# Antibody variants against the KIAA0319 PKD domain

How does an antibody grip a surface that offers exposed backbone, scattered charges and a few hydrophobic side chains? This site on the PKD domain of human dyslexia-associated protein KIAA0319 combines strands with loops rich in glycine, alanine and aspartate. Burying its polar groups means replacing their hydrogen bonds to water.

The target sequence: RARAGGRHVLVLPNNSITLDGSRSTDDQRIVSYLWIRDGQSPAAGDVIDGSDHSVALQLTNLVEGVYTFHLRVTDSQGASDTDTATVEVQPD

The starting antibody Fv: VH: QVQLVQSGAEVKKPGASVKVSCKAFGYTFLDYIMHWVRQAPGQGLEWVGWIMPLNGTTRYAQKFQGRVTMTRDTSISTAYMELSRLRSDDTAVYYCARNLNPWRGNYFGYWGQGTMVTVSS VL: DIQMTQSPSSVSASVGDRVTIACQASQSIRNYLNWYQQRPGKAPQLLIYKASKLQSGVPSRFSGSGSGTDFTLTINSLQPEDFATYYCQQGLFFPLTFGGGTKLEIK

Folding the sequences together gives this model.
């Protein structure tokens, strides 16, 4: 079962966050994590070196707006599940 | 290797509809946004919209709103674009193009070969 | 909608020349500017994303620069295979928009 961490709120100038998928569970061992930006999300923001393929997604340089990220986890038998997290970035 | 294979050329009359397919190979179809871009003969490129295969959500350029429908069939890794109430200025090559990365921007990293749609009376 | 203006609309150059193509956005698009190459009869191919990052497999003779509203694609030491039309595209605001294209002809 994917667990992406739910809703988050940032207030500028704070524009960095880590989304934590470590609460994800499976009867089989989880072998991969992938974070996918929802298409409605702002295009701005950077992912720190490969963290979109890690249990923890590290984001920087976010701008005002509402970001939705989909966490897809895959187990050792190839089964997958998805959950969402949101980051609302508010103006100062 | 990533490959996008589109359906064949179509000739349509004004007022008809066309549905173009784009079958994806070499990657996990659910993980990447699929864009549609068109190019009229001798002209530049024009973004039509995108579909997110993961959940079927879409966004269309305003000029196509109400005439375009984008869908997908995840069981066969195929995206579709249907354009209705065709007129002669819809004559173009229609491309599907995959986002470069699952999380980054709107960069068209991989393109289908294009589908010529000709609208003539 | 963000207007993307490319110049020149066409250019003729010789093998070995340095060619510069400009792209201007009607408002700031930060660094969300991409460049595509389209050979006649082919689909476009991504060359550069985020203004200056080379896509995998693209020769180092291609480079991009700029931010905000003004961007440049540079081809150092032009090769015969570089005959194509080049498009810029902004990826920050919907609808996504392209420049009108620059046709590069090899003398």
């Amino acid at each position: 079962r994917a667990r992406a961490g739910g809703r988050h709120v940032l207030v500028l100038p704070n524009n960095s966050i880590t989304l934590d998928g470590s609460r994800s569970t499976d009867d089989q061992r989880i072998v991969s994590y992938l974070w996918i930006r929802d298409g409605q999300s702002p295009a701005a923001g950077d992912v720190i070196d490969g963290s979109d393929h890690s249990v923890a997604l590290q984001l920087t340089n976010l701008v005002e707006g509402v970001y939705t990220f989909h966490l897809r986890v895959t187990d050792s038998q190839g089964a997958s599940d998805t959950d969402t997290a949101t980051v609302e970035v508010q103006p100062d | 290797q990533v490959q996008l294979v589109q359906s064949g050329a179509e000739v349509k009359k004004p007022g008809a509809s066309v549905k173009v397919s784009c079958k994806a190979f070499g990657y996990t179809f659910l993980d990447y946004i699929m864009h549609w871009v068109r190019q009229a003969p001798g002209q530049g490129l024009e973004w039509v919209g995108w579909i997110m295969p993961l959940n079927g959500t879409t966004r269309y350029a305003q000029k196509f709103q109400g005439r375009v429908t984008m869908t997908r069939d995840t069981s066969i890794s195929t995206a579709y674009m249907e354009l209705s109430r065709l007129r002669s200025d819809d004559t173009a090559v229609y491309y599907c193009a995959r986002n470069l990365n699952p999380w980054r921007g709107n960069y068209f990293g991989y393109w289908g070969q294009g589908t010529m749609v000709t609208v003539s009376s | 909608d963000i207007q993307m203006t490319q110049s020149p609309s066409s250019v003729s150059a010789s093998v070995g020349d340095r060619v510069t193509i400009a792209c201007q956005a009607s408002q700031s698009i930060r660094n969300y500017l991409n460049w595509y190459q389209q050979r006649p009869g082919k689909a476009p191919q991504l060359l550069i994303y985020k203004a200056s990052k080379l896509q995998s497999g693209v020769p180092s003779r291609f480079s991009g620069s700029g931010s905000g509203t003004d961007f440049t694609l540079t081809i150092n030491s032009l090769q015969p295979e570089d005959f194509a039309t080049y498009y810029c595209q902004q990826g920050l605001f919907f609808p996504l928009t392209f420049g009108g294209g620059t046709k590069l002809e090899i003398k």

All structures and binding effects here are computed, not measured. Heavy-chain residues carry H:, light-chain residues carry L:, and target residues have no prefix. Numbering is sequential along each chain. Each candidate is built on, and compared with, the best design so far, called the template.

Candidate 1. Q: H:Trp103 lies against Asp46, Val47 and Asp52, hydrogen-bonding to Asp52 and, through its backbone, Arg37. Is there any binding benefit from H:p.Trp103Ser? A: Yes, a predicted benefit, and this becomes the template. Serine keeps a hydrogen bond to Asp52, while H:Arg104 reaches Val47 and H:Asn106 bonds to Arg37. Removing bulk probably lets the surrounding loop settle better.

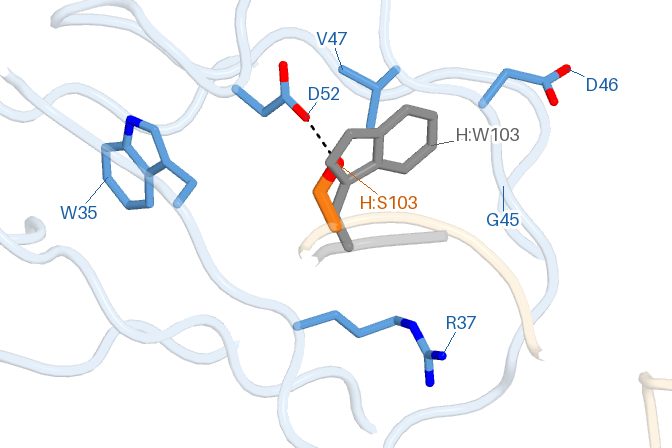
H:p.Trp103Ser near Arg37, Val47 and Asp52, with the old side chain gray, the new one orange and target residues blue. The close-ups each come from a single predicted structure, whose polar contacts are dashed; the text follows the consensus of the predictions, so the two can differ.

Candidate 2. Q: L:Phe93 has no stable contact, and L:Phe94 only grazes Gly39. Should L:p.Phe93Gln with L:p.Phe94Trp be avoided? A: No, the pair boosts predicted binding, and both swaps join the template. L:Gln93 brushes Ala43, while L:Trp94 rests on Ala43 and hydrogen-bonds to the Ser41 backbone. The indole NH may help, though this candidate cannot separate the swaps.

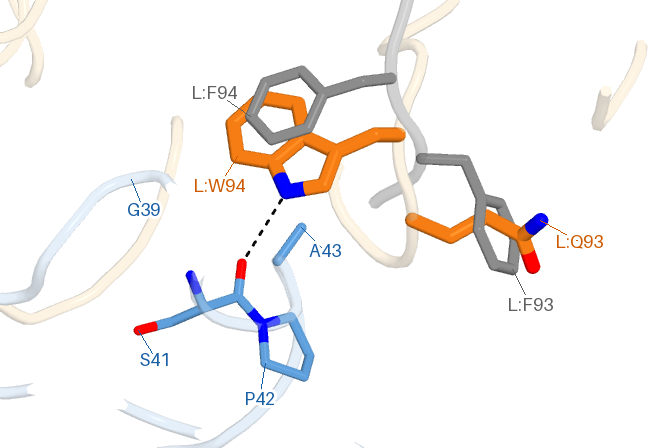
L:p.Phe93Gln and L:p.Phe94Trp beside Gly39, Ser41 and Ala43.

Candidate 3. Q: H:Ser103 touches Ile36 and bonds to Arg37 and Asp52; L:Tyr32 touches Ala44 and bonds to Gly45 and Asp46. Should I expect H:p.Ser103Gln with L:p.Tyr32Leu to leave binding intact, or change it? A: Change it, for the worse, in the prediction. Glutamine reaches Trp35, Val47 and Phe69, while leucine meets only Ala43. Losing hydrogen bonds to both aspartates may outweigh the added packing.

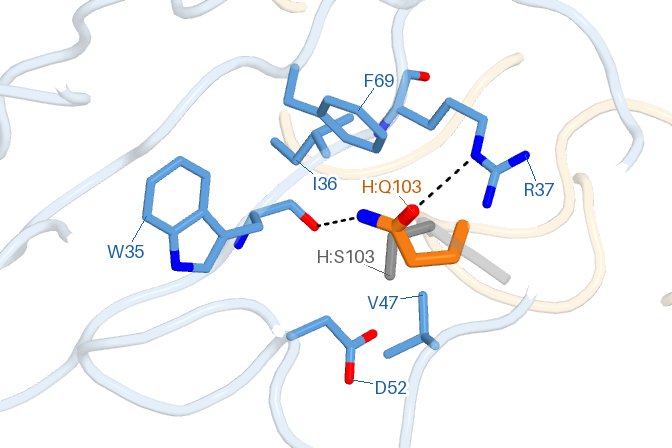
H:p.Ser103Gln among Trp35, Arg37, Val47, Asp52 and Phe69.

Candidate 4. Q: H:Ile33 skims Arg37 and Gly39, and L:Arg30 hydrogen-bonds to the Asn61 backbone. Should H:p.Ile33His with L:p.Arg30Leu bind worse than the template? A: Yes, far worse, as modelled. Histidine bonds to the Arg37 backbone, but leucine loses Asn61, and H:Asn55 and H:Arg104 give up bonds to Asp38 and Arg37. Either swap could be responsible.

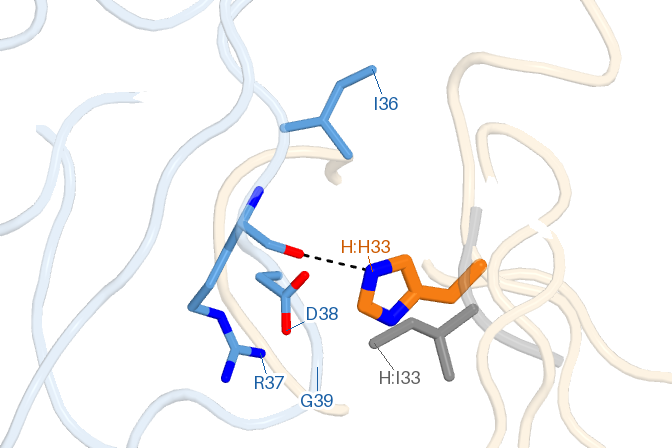
H:p.Ile33His beside Arg37, Asp38 and Gly39.

Candidate 5. Q: H:Trp50 rests on Gly39. Is there any binding benefit from H:p.Trp50Thr? A: No benefit and no harm are predicted, so the template stays. Threonine makes no lasting contact, but H:Thr57 and H:Thr58 engage Gln40, and H:Arg59 bonds to the Gly39 backbone. These neighbours may compensate for the missing ring.

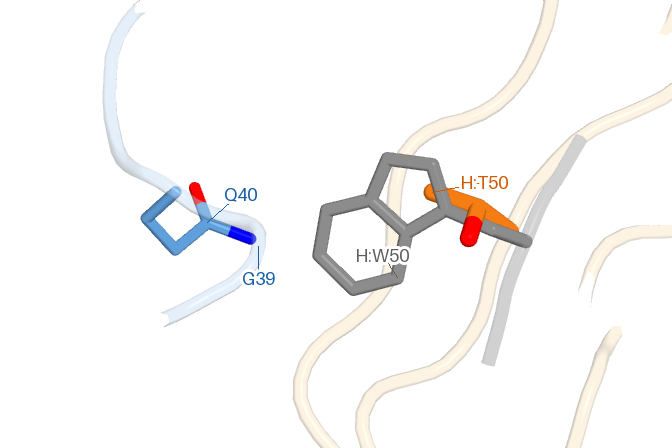
H:p.Trp50Thr next to Gly39 and Gln40.

Candidate 6. Q: L:Trp94 bonds to the Ser41 backbone and covers Ala43. Should L:p.Trp94Phe be avoided? A: Yes, predicted binding drops. Phenylalanine merely grazes Gly39 and has no side-chain donor for Ser41. Because L:Gln93 remains, this reversal isolates a contribution from tryptophan, probably through its NH and larger ring.

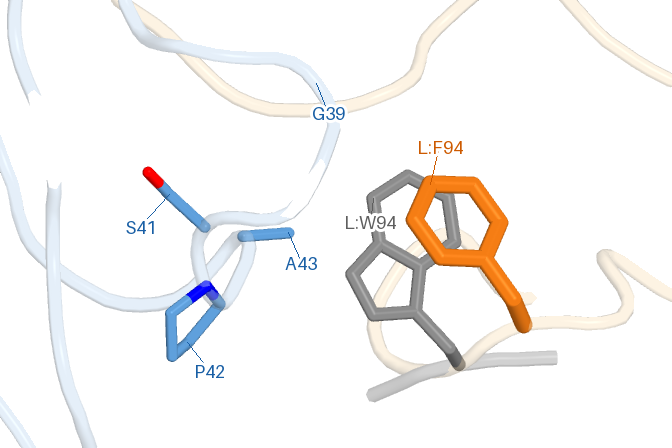
L:p.Trp94Phe with Gly39, Ser41 and Ala43.

Candidate 7. Q: H:Trp50 sits against Gly39, and H:Met52 against Asp38. Should H:p.Trp50Leu with H:p.Met52Lys leave binding intact, or change it? A: The computed change is much for the worse. Leucine still meets Gly39, and lysine touches Asp38 and His70 and bonds to the Arg37 backbone. However, links to Asp49, Asp52 and Asn61 disappear elsewhere. Burying lysine's charge may be costly, but the pairing leaves that uncertain.

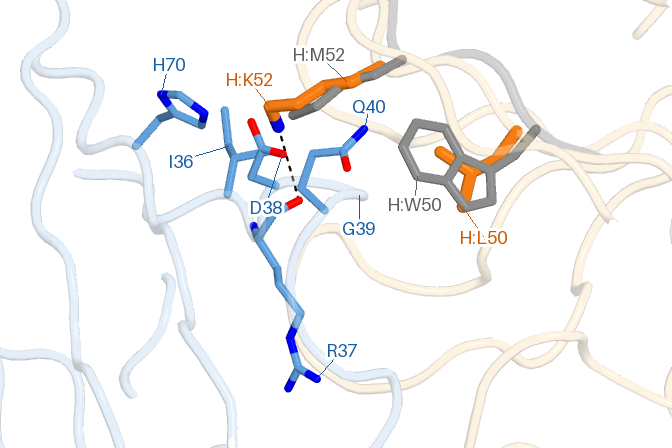
H:p.Trp50Leu and H:p.Met52Lys near Arg37, Asp38, Gly39 and His70.

Candidate 8. Q: H:Asn101 has no persistent target partner, while L:Arg30 bonds to Asn61. Should H:p.Asn101Ser with L:p.Arg30Gly bind worse than the template? A: Yes, it is expected to bind worse. Serine barely reaches Asp52, glycine loses Asn61, and H:Arg104 loses a salt bridge to Asp49. Those missing polar links, or altered loop shapes, could explain the drop.

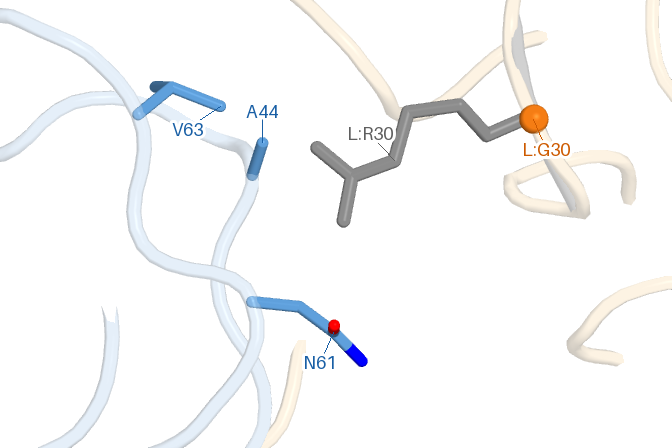
L:p.Arg30Gly near Ala44, Asn61 and Val63.

Candidate 9. Q: H:Asp31 lies against Leu34 and Ile36 and forms a salt bridge with Arg72; L:Gln93 brushes Ala43. Any binding benefit from H:p.Asp31Gln with L:p.Gln93Ile? A: None. The pair is a predicted liability. H:Gln31 preserves the packing but loses the salt bridge, and L:Ile93 finds no stable partner. The missing charge is a plausible cause, though it is not isolated.

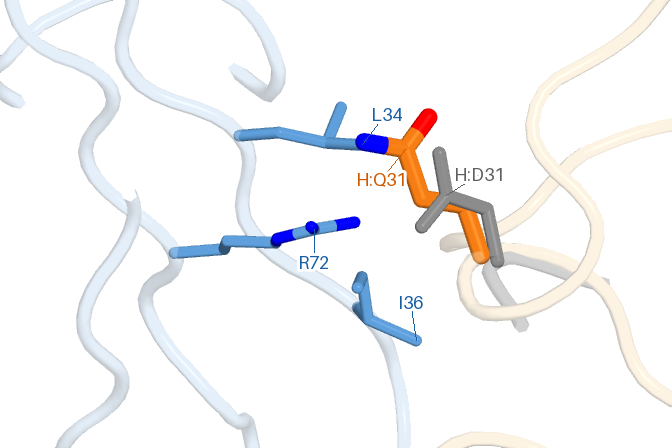
H:p.Asp31Gln beside Leu34, Ile36 and Arg72.

Candidate 10. Q: H:Pro102 touches Leu34 and shares a backbone hydrogen bond with Arg37; L:Leu92 both touches and shares one with Ala44. Should H:p.Pro102Asp with L:p.Leu92Tyr be avoided? A: Not necessarily; the pair is computed to be neutral, and the template stays. Aspartate bonds to His53 but sits near the like-charged Asp52. Tyrosine retains the Ala44 contacts and adds Val63. Gains and losses may cancel.

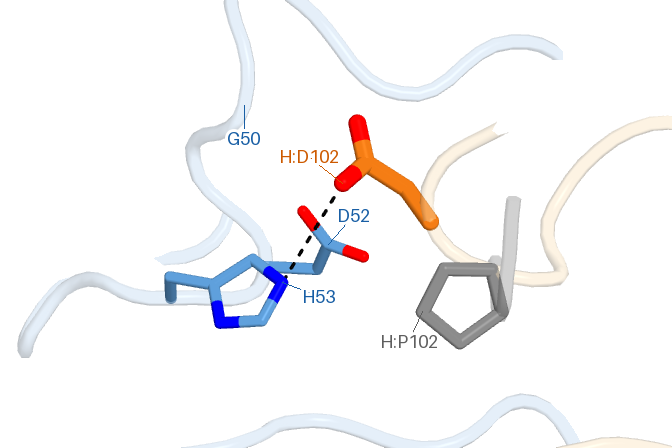
H:p.Pro102Asp near Gly50, Asp52 and His53, with the old binder overlaid on the new pose.

Candidate 11. Q: H:Pro102 contacts Leu34 and Arg37, and L:Arg30 reaches Asn61. Should I expect H:p.Pro102Tyr with L:p.Arg30Leu to preserve binding, or change it? A: Change it, with a large predicted loss. Tyrosine leans on Leu34 and His53 without the Arg37 backbone bond, leucine loses Asn61, and L:Leu92 drops its bond to Ala44. Disrupted backbone recognition by both chains is a possible reason.

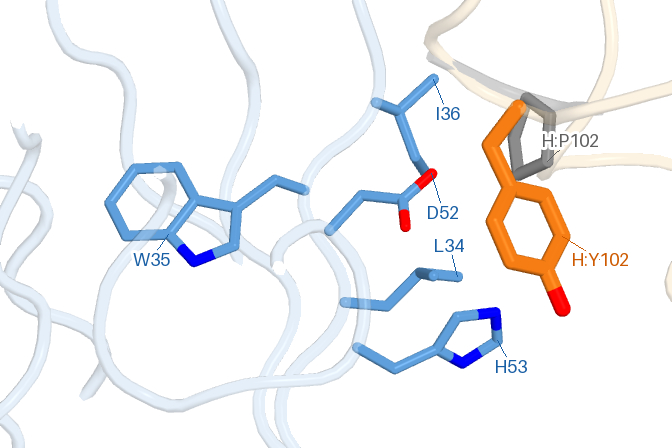
H:p.Pro102Tyr with Leu34, Ile36 and His53.

Candidate 12. Q: H:Ser103 touches Ile36 and bonds to Arg37 and Asp52. Should H:p.Ser103Ile bind worse than the template? A: Yes, modelled binding is weaker. Isoleucine packs widely, including against Trp35, Val47, Leu57 and Phe69, yet its side chain cannot hydrogen-bond to Asp52. H:Arg104 also loses salt bridges to Asp49 and Asp52. Extra hydrophobic contact apparently fails to repay these polar losses.

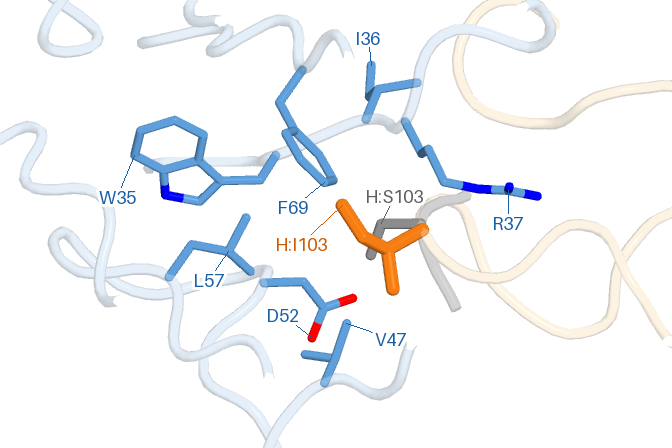
H:p.Ser103Ile among Trp35, Val47, Asp52, Leu57 and Phe69.

Candidate 13. Q: H:Met52 rests on Asp38, and H:Ser103 engages Ile36, Arg37 and Asp52. Any binding benefit from H:p.Met52Ser with H:p.Ser103Tyr? A: None. It is a severe predicted liability. The modelled complex is too uncertain for its contacts to explain why. A large ring replacing H:Ser103 may fit poorly, but shortening H:Met52 could also matter.

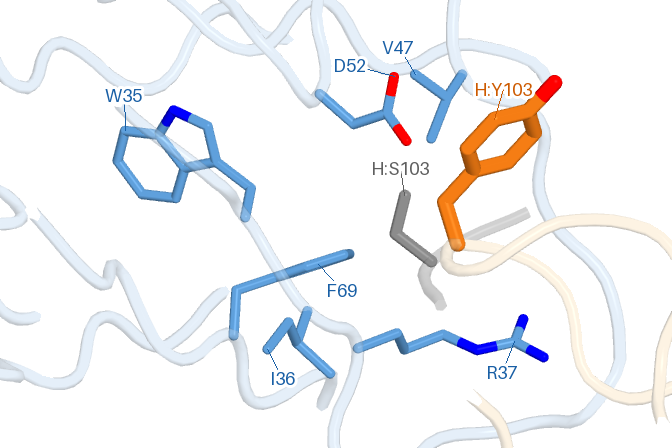
H:p.Ser103Tyr drawn with Ile36, Arg37, Val47 and Asp52.

Candidate 14. Q: L:Tyr32 contacts Ala44, Gly45 and Asp46, while L:Leu92 holds Ala44. Should L:p.Tyr32Val with L:p.Leu92Gln be avoided? A: Not necessarily; predicted binding is about the same, and the template stays. Valine loses touch with the target, but glutamine preserves the Ala44 packing and backbone bond. L:Arg30 trades Asn61 for a salt bridge with Asp46, perhaps covering for the missing tyrosine.

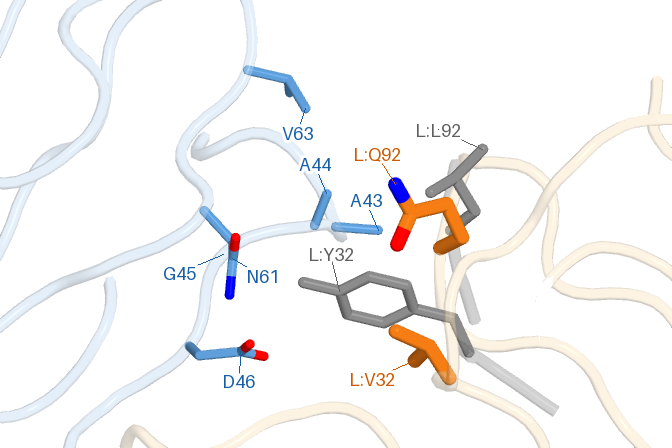
L:p.Tyr32Val and L:p.Leu92Gln near Ala44, Gly45 and Asp46.

Candidate 15. Q: H:Arg59 skims Gly39 and Gln40, and L:Trp94 engages Ser41 and Ala43. Should H:p.Arg59Asn with L:p.Trp94Met leave binding intact, or change it? A: Change it, for the worse, by computation. Asparagine only brushes Gln40, and methionine only Gly39. Losing the indole's contacts is the likely cost, as in candidate 6, although the heavy-chain swap may contribute.

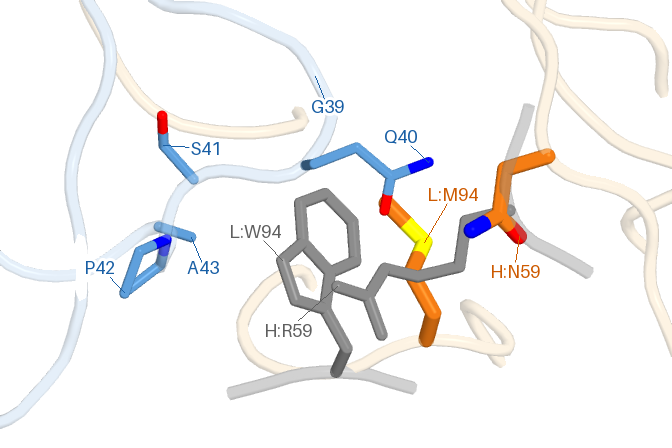
H:p.Arg59Asn and L:p.Trp94Met beside Gly39, Gln40, Ser41 and Ala43.

Candidate 16. Q: L:Trp94 lies over Ala43 and bonds to the Ser41 backbone. Should L:p.Trp94Leu bind worse than the template? A: Yes, far worse in the prediction. Leucine holds no stable contact, and heavy-chain bonds to Arg37, Asp38 and Asp52 also disappear. Hydrophobicity alone seems insufficient here, though the contacts do not clearly explain why leucine costs more than phenylalanine.

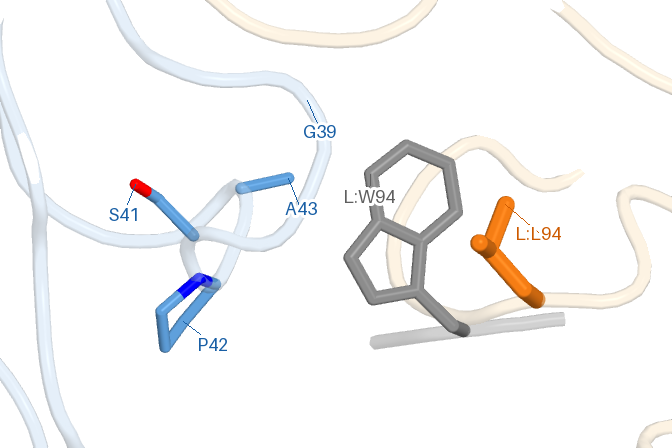
L:p.Trp94Leu near Gly39, Ser41 and Ala43.

Candidate 17. Q: L:Gly91 lightly touches Ala43 and Ala44, and L:Leu92 holds Ala44 through packing and a backbone bond. Any binding benefit from L:p.Gly91Ser with L:p.Leu92Tyr? A: Yes, a predicted benefit, and both swaps enter the template. Their own contacts are essentially unchanged, while L:Tyr32 gains packing against Gly45. The contacts explain little; replacing flexible glycine might steady the loop, but neither swap is tested alone.

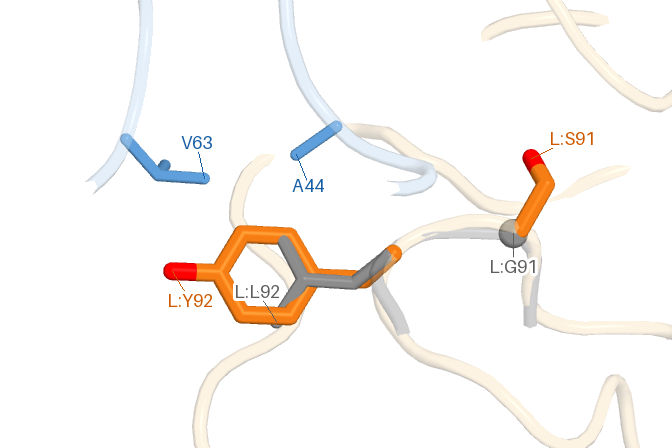
L:p.Gly91Ser and L:p.Leu92Tyr with Ala44 and Val63.

Candidate 18. Q: H:Asp31 touches Leu34 and Ile36 and pairs with Arg72; L:Trp94 holds Ser41 and Ala43. Should H:p.Asp31Tyr with L:p.Trp94Met be avoided? A: Yes, expected binding drops. Tyrosine keeps the packing but replaces the Arg72 salt bridge with a hydrogen bond. Methionine loses Ser41 and scarcely reaches Ala43. Either loss could account for the result.

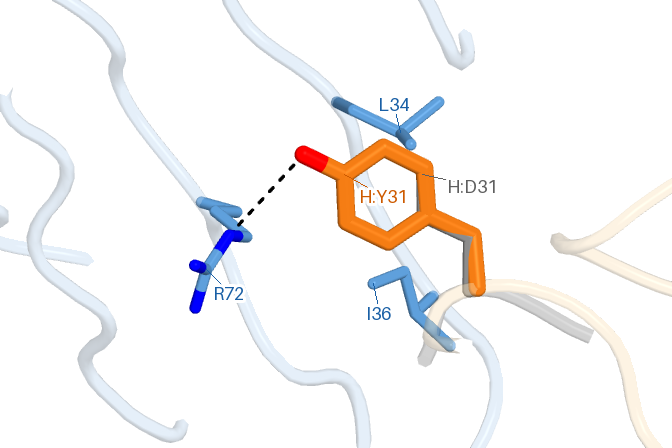
H:p.Asp31Tyr beside Leu34, Ile36 and Arg72.

Candidate 19. Q: H:Met52 lies against Asp38. Should I expect H:p.Met52Lys to leave binding intact, or change it? A: Change it, with a steep predicted fall. Lysine gains a salt bridge to Asp38 and a hydrogen bond to His70, but H:Asn55 and H:Leu54 lose their contacts with those same residues. It probably displaces useful neighbours while paying to shed water, which also fits candidate 7.

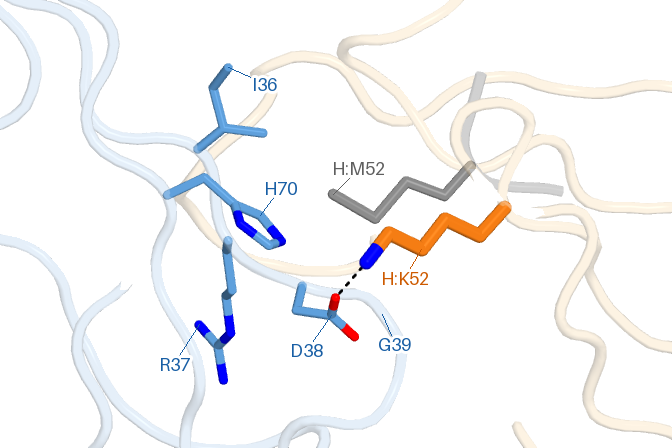
H:p.Met52Lys near Arg37, Asp38 and His70.

The best design overall is candidate 17, which carries H:p.Trp103Ser, L:p.Gly91Ser, L:p.Leu92Tyr, L:p.Phe93Gln and L:p.Phe94Trp. It is predicted to bind far better than the start, with a confidently modelled interface.

Its sequence: VH: QVQLVQSGAEVKKPGASVKVSCKAFGYTFLDYIMHWVRQAPGQGLEWVGWIMPLNGTTRYAQKFQGRVTMTRDTSISTAYMELSRLRSDDTAVYYCARNLNPSRGNYFGYWGQGTMVTVSS VL: DIQMTQSPSSVSASVGDRVTIACQASQSIRNYLNWYQQRPGKAPQLLIYKASKLQSGVPSRFSGSGSGTDFTLTINSLQPEDFATYYCQQSYQWPLTFGGGTKLEIK

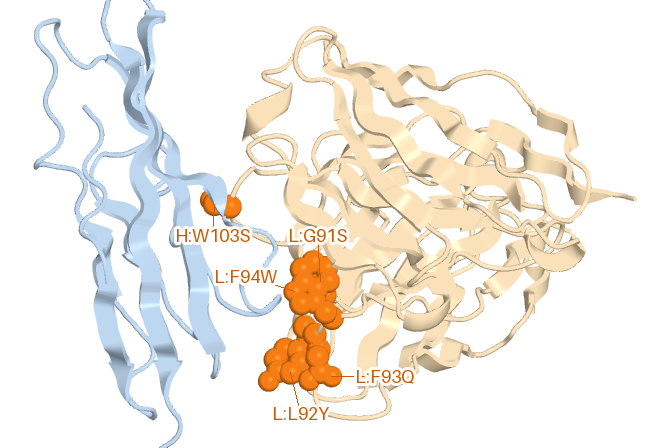
The final complex, with the target pale blue, the binder pale orange and side chains that differ from the start as orange spheres.

So what does this target want? The predictions favor hydrogen bonds to its exposed backbone, supported by well-placed charges. The clearest preferences come from single swaps: small, polar H:Ser103 beside Asp52, the indole of L:Trp94 at Ser41 and Ala43, and uncharged H:Met52 over lysine against Asp38. L:Ser91 and L:Tyr92 are favored as a pair beside Ala44.

Around these, H:Pro102 and L:Arg30 bond to the backbone at Arg37 and Asn61, while H:Asp31, H:Arg104 and L:Lys50 form salt bridges with Arg72, Asp52 and Asp46, respectively. Their individual worth is untested, although every candidate replacing H:Asp31 or L:Arg30 fares worse. H:Trp50 and L:Tyr32 appear more negotiable when neighbours can compensate.

The predictions argue against bulky replacements for H:Ser103, phenylalanine or aliphatic replacements for L:Trp94, and lysine in place of H:Met52. At this site, they favor preserving the surrounding polar network over adding packing or a salt bridge at its expense.